The target is a DUF3168 domain-containing protein from Bacillota. The site of interest combines the faces of two helices with nearby loops and the chain's C-terminal tail, and the binder is a 118-residue nanobody.

Target sequence: MINKVYSILKALNIPVKYMLRPELNSKNKIVASYHFFSEGYETYGDGKGKEFGGSLQVDIFSTVDYTSIVDQTMFLLESNGFRLADSRDSFDSLNANTQYYQKTMVFNYIESGVQNGSKN

Starting nanobody: EVQLQESGGGLVQAGGSLRLSCAASGSISSYDVLGWYRQAPGKQREVVAVIYSDGDTVYVDSVKGRFTISRDNAKNTVYLQMNSLKPEDTAVYYCNVATTSTPEPGEWGKGTLVTVSS

Modelled complex:
Amino acid sequence: MINKVYSILKALNIPVKYMLRPELNSKNKIVASYHFFSEGYETYGDGKGKEFGGSLQVDIFSTVDYTSIVDQTMFLLESNGFRLADSRDSFDSLNANTQYYQKTMVFNYIESGVQNGSKN
Amino acid sequence: EVQLQESGGGLVQAGGSLRLSCAASGSISSYDVLGWYRQAPGKQREVVAVIYSDGDTVYVDSVKGRFTISRDNAKNTVYLQMNSLKPEDTAVYYCNVATTSTPEPGEWGKGTLVTVSS
């Protein structure tokens, strides 16, 4: 799952890291991180089976307009079997003179609905 | 890093077709993600279509069923077949390639202009 999400997010053509935020600087003005939580088996709505799944959090950090990157992130993940469950904006400081925007997106997934990254 | 050159753009009437080509200076067989992107006037660049190393493809809803991304590893070329073109498809089209073995984003080329008249 880690490698699959990394491959999906590489299409954004921005720095991406698992668990860690890539450095925001004058060269890298939009960056992403991702991690997983609430992993486990879920019962289908029909009550017949259990599937392994969880939640994916993707954070976009930016010192510039990030609207297009956020829309593309949602598109890429939803096209690969992730379902957007929540999103929120925040604003914070890197240091006394530099601020950034953050978009947090949470996607729910079931592993059988996401393609295996080891094909080919 | 390979160098990429987009071509095949031009002026076409609505309903027409174009085939875009993205020629690479070296092998593309080791790249995990190949994509076509577009930037309309006054807008940010957006993803249009992606082909992954496993052969899976993804298309933005506005082009689904009309556009087809493909790759030819022997020619080191990525293609975008664009059918049933609409005026809203007017943009500069860019290609890019990425590998999960390196963290650096790819550089953008000059692109190729597609103009669709009504």

Every structure and outcome here is computed rather than measured. Residues are numbered sequentially along each chain, not by an antibody scheme. Each mutant is built from the best design so far, the incumbent, and compared with it. Changes are always in the nanobody.

## Mutant 1: T100E

Q: T100, in CDR3, rests against the target's Y6 and S7. What does T100E do?

A: It scores far below the starting design, with no reliable docked structure. A likely reason is that glutamate brings a charge that is costly to bury against this stretch of helix.

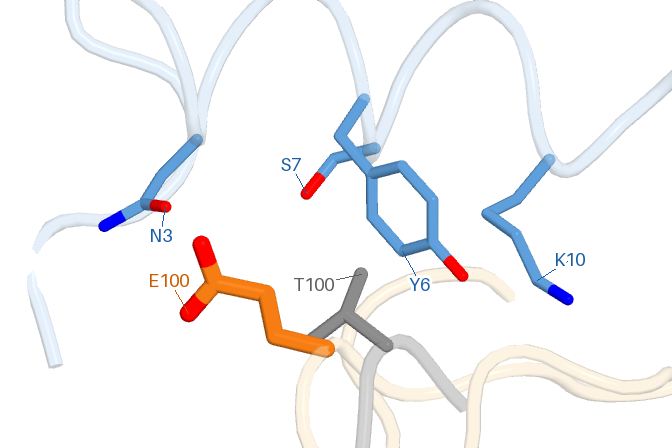
T100E beside the target's Y6, S7 and K10, with the old side chain gray, the new one orange and target residues blue. The close-ups each come from a single predicted structure, whose polar contacts are dashed; some don't hold up in repeat predictions, and the text doesn't count them.

## Mutant 2: Y59F

Q: Y59, in CDR2, only grazes the target's F75. How does Y59F fare?

A: The mutant lands far below the incumbent, and its placement on the target becomes uncertain. Only a hydroxyl is removed, and the contacts don't explain so large a drop.

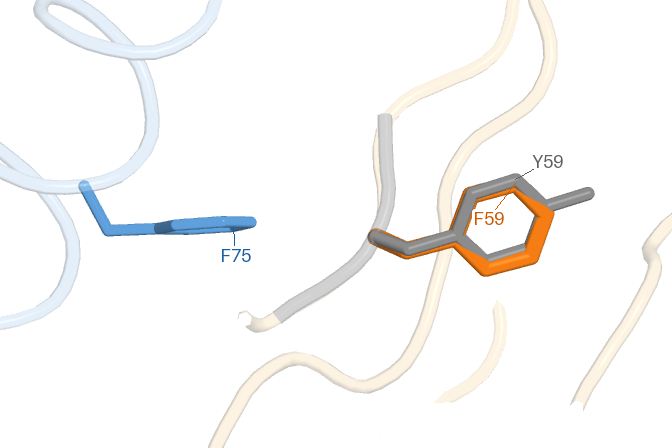
Y59F laid onto the incumbent's pose, near the target's F75.

## Mutant 3: S53T/P105I

Q: S53 in CDR2 has no consistent target contact, while P105 in CDR3 lies against the target's N13, I14 and P15. What comes of S53T/P105I?

A: The pair scores far below the incumbent and yields no trustworthy pose. Proline's rigid ring may hold CDR3 in shape against the target loop, but either change could be responsible.

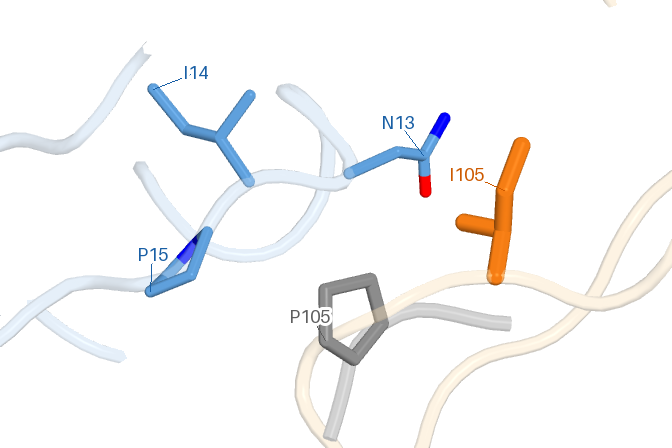
P105I with the target's N13, I14 and P15.

## Mutant 4: Y52L

Q: Y52, in CDR2, leans on the target's I8. What happens with Y52L?

A: This one scores above the incumbent and replaces it. Leucine keeps the I8 contact, while the nanobody's S53 gains hydrogen bonds to target S7 and its V33 now meets target K10. The smaller side chain may let the neighbouring residues settle against the helix.

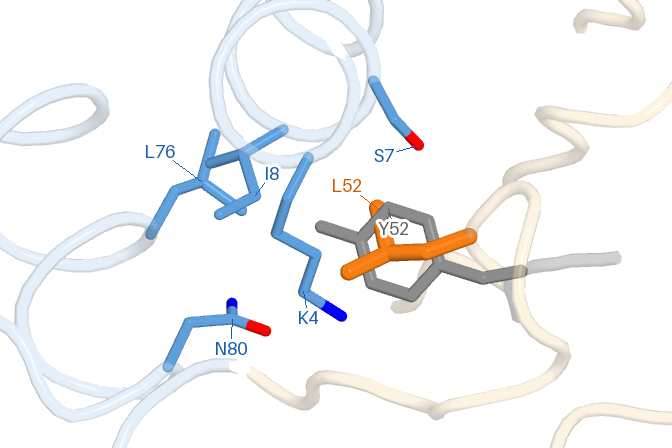
Y52L among the target's K4, S7, I8, L76 and N80.

## Mutant 5: D56N/A98L

Q: In the current incumbent, D56 of CDR2 forms a salt bridge with the target's K4, and A98 of CDR3 touches its K10. Where does D56N/A98L land?

A: Above the incumbent, so both changes join Y52L. N56 gives up the salt bridge and only brushes target N116 and K119, while L98 reaches both K10 and N13. Framework residues Q44 and R45 gain hydrogen bonds to target D65 and Q72, and the nanobody's S53 loses its backbone bond to S7. Leucine's extra packing may outweigh an exposed ion pair, though neither change is tested alone.

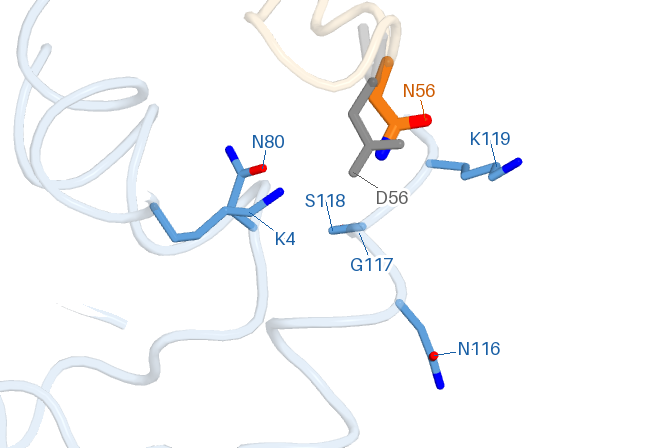
D56N with the target's K4, N116 and K119.

## Mutant 6: Y59T

Q: Y59 still sits at the fringe of the target's F75. What about Y59T?

A: It scores about level with the incumbent and is not kept. Threonine makes the same marginal contact, so this design doesn't appear to need a ring here.

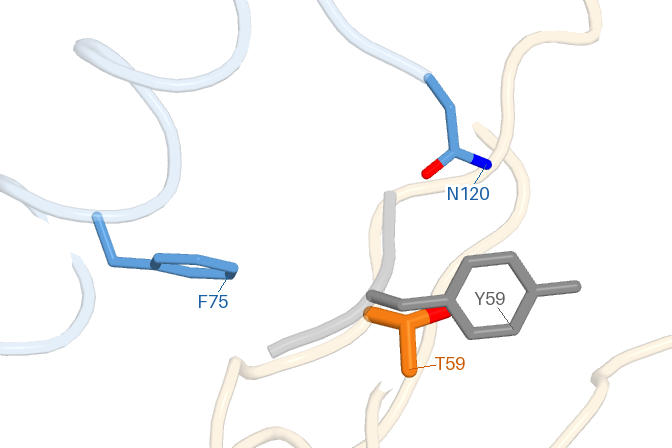
Y59T near the target's F75 and N120.

## Mutant 7: T100I

Q: How does T100I play out, at the CDR3 position that meets the target's Y6 and S7?

A: The result is roughly a tie, and threonine stays. Isoleucine covers the same two residues, although the nanobody's V50 loses touch with target A11. Unlike glutamate, both residues are uncharged and β-branched, which may be what suits this spot.

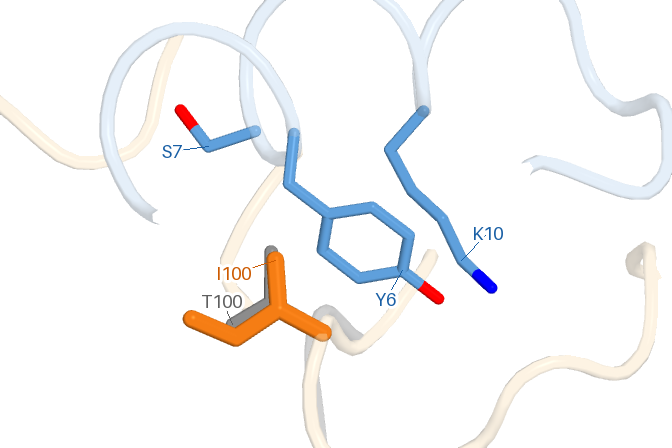
T100I against the target's Y6, S7 and K10.

## Mutant 8: L52W

Q: L52 sits against the target's I8. What is the effect of L52W?

A: The mutant scores above the incumbent and takes over. Tryptophan hydrogen-bonds to target S7, including its backbone, and packs against S7, I8, N116 and G117. The nanobody's N56 and V58 also reach G117, and V47 gains contact with F75, while the S53–S7 hydrogen bond and D54–K4 salt bridge disappear.

The broad indole, with its NH donor, seems to bridge the target's first helix and its tail. Since leucine beat tyrosine, size alone is unlikely to be the explanation.

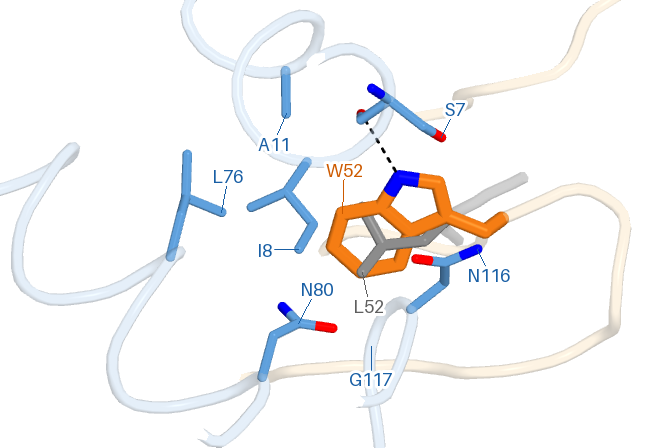
L52W with the target's S7, I8, N116 and G117.

## Mutant 9: G106H

Q: G106, in CDR3, hydrogen-bonds through its backbone to the target's N13. What does G106H bring?

A: It scores much the same as the incumbent, which stays. The backbone bond survives, as it needs no particular side chain. The nanobody's N56 gains a hydrogen bond to target N80 and L98 touches A11, but several tail contacts are lost, perhaps cancelling the gains.

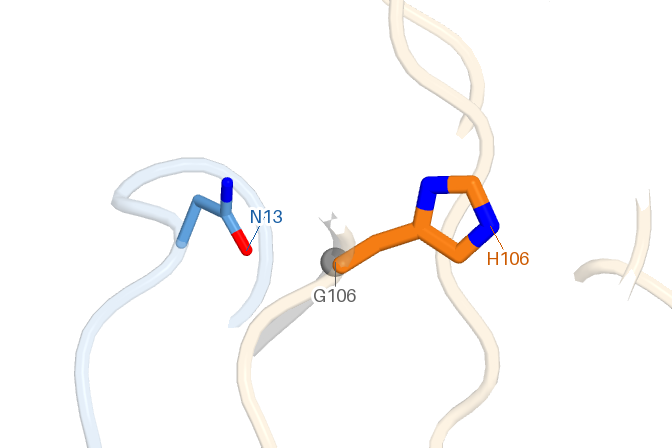
G106H beside the target's N13.

## Mutant 10: P103L/G106K

Q: P103, in CDR3, skims the target's Y6, K10 and P15, and G106 has its backbone bond to N13. How does P103L/G106K compare?

A: The two designs come out about even, and neither change is adopted. L103 extends toward target V16 and K17, but only lightly, and K106 keeps the backbone bond. The nanobody's N56 bonds to N80, while one W52–S7 hydrogen bond and two G117 contacts go. Neither new side chain seems to find a firm hold.

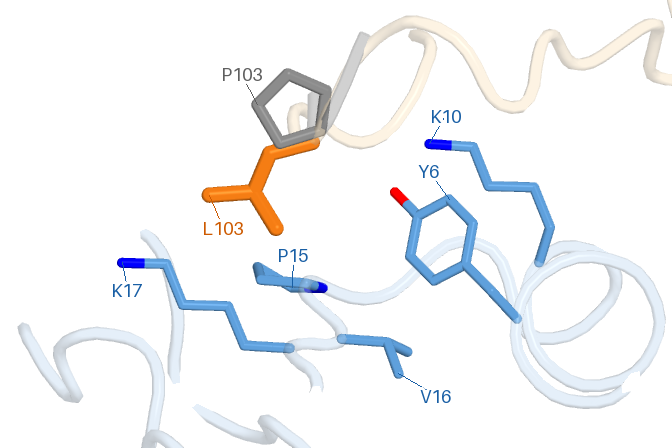
P103L near the target's Y6, K10, P15, V16 and K17.

## Mutant 11: Y59D

Q: Y59 makes only glancing contact with the target's F75. What follows from Y59D?

A: The mutant scores on a par with the incumbent and is set aside. Aspartate also just grazes F75, and W52 and V58 lose some packing on target S7 and G117, respectively. With both threonine and aspartate tolerated, the earlier phenylalanine result, obtained on the starting design, remains unexplained.

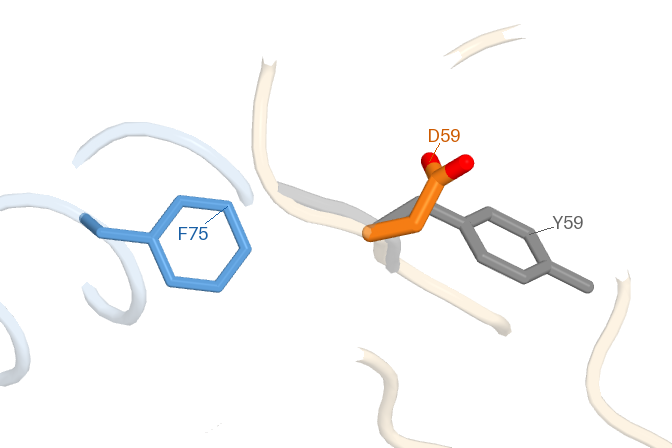
Y59D next to the target's F75.

## Mutant 12: D54N

Q: D54, in CDR2, now has just a faint contact with the target's N116. What does D54N do?

A: It scores neither clearly above nor below, so aspartate remains. Asparagine is equally peripheral, and W52 loses its packing on target S7. With the K4 salt bridge already gone, the charge probably has little left to do.

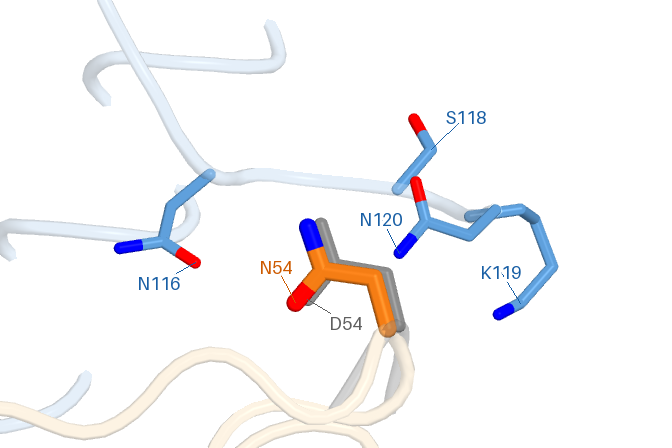
D54N near the target's N116, S118, K119 and N120.

## Mutant 13: N56H/P103L

Q: N56 lies against the target's G117, and P103 is loosely near its Y6, K10 and P15. What is the result of N56H/P103L?

A: The pair finishes about level, and the incumbent holds. H56 hydrogen-bonds to target N80 and packs against Q115 and N116, while L103 settles onto Y6 and K17. The nanobody's D54 picks up G117 as V58 loses it. These added contacts may be too exposed to contribute much.

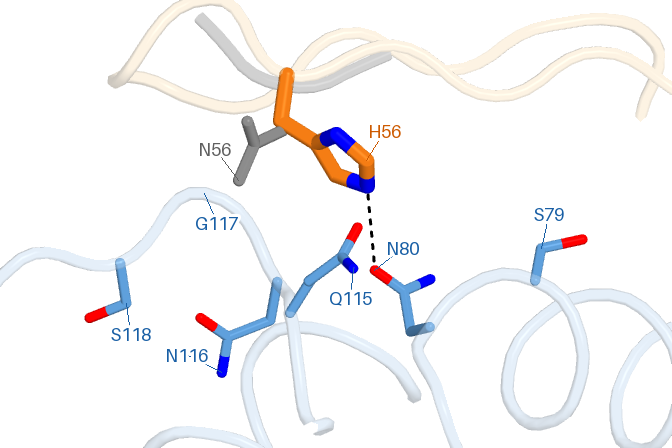
N56H with the target's N80, Q115, N116 and G117.

## Mutant 14: L98E

Q: L98, in CDR3, nestles against the target's K10 and N13. How does L98E turn out?

A: It scores far below the incumbent, and no dependable complex emerges. A nearby lysine might look like a salt bridge partner, but alanine and leucine probably use the greasy stem of K10. Burying a carboxylate there would be costly.

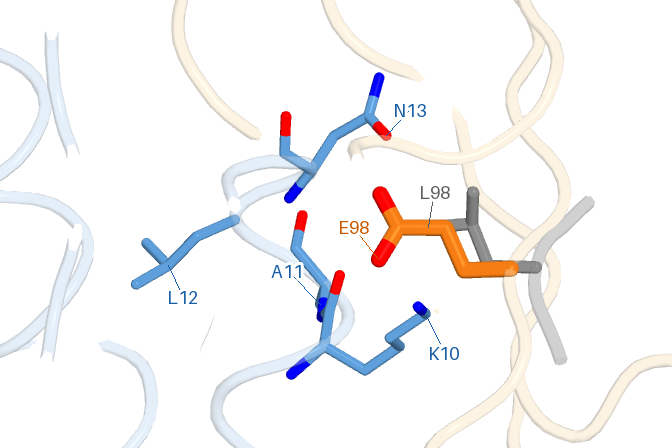
L98E laid onto the incumbent's pose, with the target's K10, A11, L12 and N13.

## Mutant 15: V33Y/T99S

Q: V33, in CDR1, contacts the target's K10 and A11, and T99, in CDR3, makes a backbone hydrogen bond to K10. What happens with V33Y/T99S?

A: The score falls far below the incumbent's. Y33 keeps only A11, and S99 loses the hydrogen bond, hardly reaching K10. The nanobody's V50 also leaves A11, and W52 stops packing on S7 and I8. Tyrosine may wedge the surfaces apart, though serine could also loosen CDR3, and the two effects can't be separated.

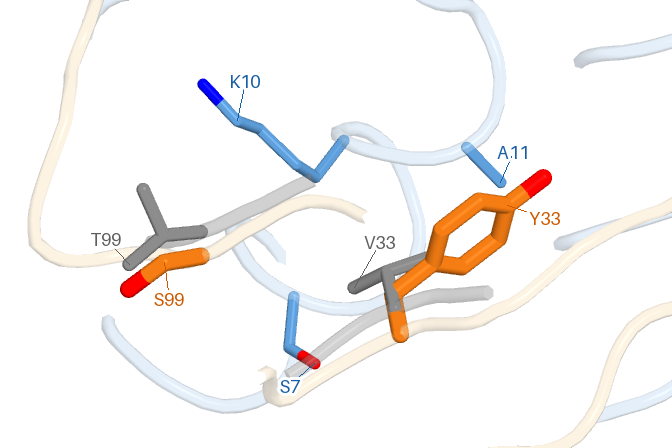
V33Y/T99S by the target's S7, K10 and A11.

## Mutant 16: G106S

Q: G106 meets the target's N13 through a backbone hydrogen bond. Where does G106S land?

A: About level with the incumbent, so glycine stays. The bond persists, as with histidine and lysine, suggesting that the side chain matters little. The nanobody's N56 gains a bond to target N80, while one W52–S7 hydrogen bond, the E104–K10 backbone bond and the V58–G117 contact are lost.

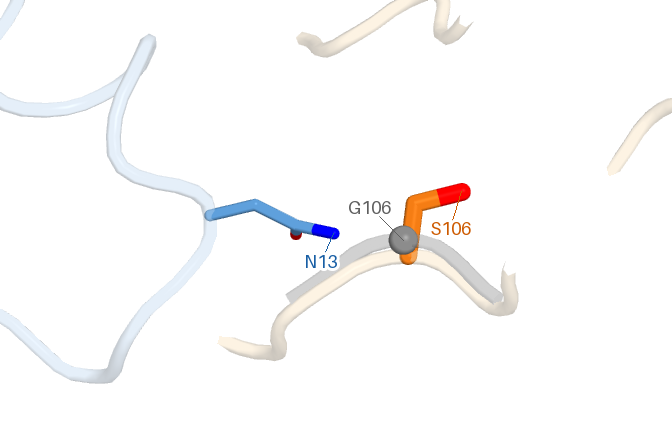
G106S alongside the target's N13.

## What this target wants

The best design overall is Y52W/D56N/A98L. It scores far above the start and has a confidently predicted interface.

Final nanobody: EVQLQESGGGLVQAGGSLRLSCAASGSISSYDVLGWYRQAPGKQREVVAVIWSDGNTVYVDSVKGRFTISRDNAKNTVYLQMNSLKPEDTAVYYCNVLTTSTPEPGEWGKGTLVTVSS

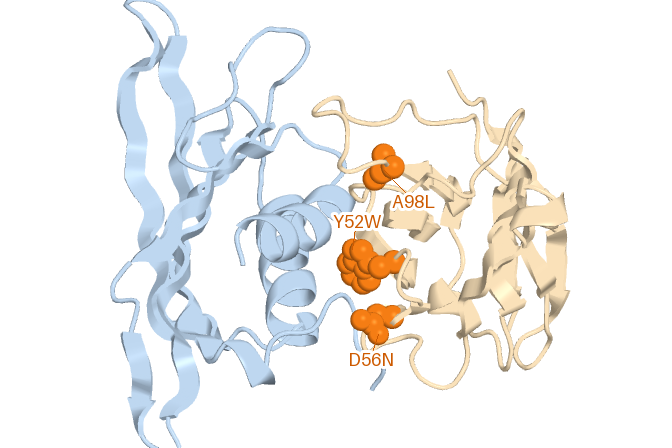
The whole final complex, with the target pale blue, the nanobody pale orange and the side chains that differ from the start as orange spheres.

The predictions favor close, mostly uncharged packing along the target's Y6 to P15. Tryptophan is the best residue tried at nanobody position 52, where it links S7 and I8 to the tail. Leucine at 98, introduced together with asparagine at 56, covers K10 and N13, and position 100 accepts threonine or isoleucine. V33 and V50 fit against A11, P105 lies along the target loop, and the CDR3 backbone supplies hydrogen bonds to Y6, K10 and N13.

A second patch goes untested but persists from start to finish. The nanobody's V47, V58 and V60 gather around target F75, while Q44 and R45 make polar contacts around D65, S68 and Q72.

Positions 54, 103 and 106 tolerate the changes tried without any predicted gain, and salt bridges from CDR2 appear dispensable. The predictions argue against glutamate at 98 or 100, against the pairs V33Y/T99S and S53T/P105I and, for unclear reasons, against phenylalanine at 59.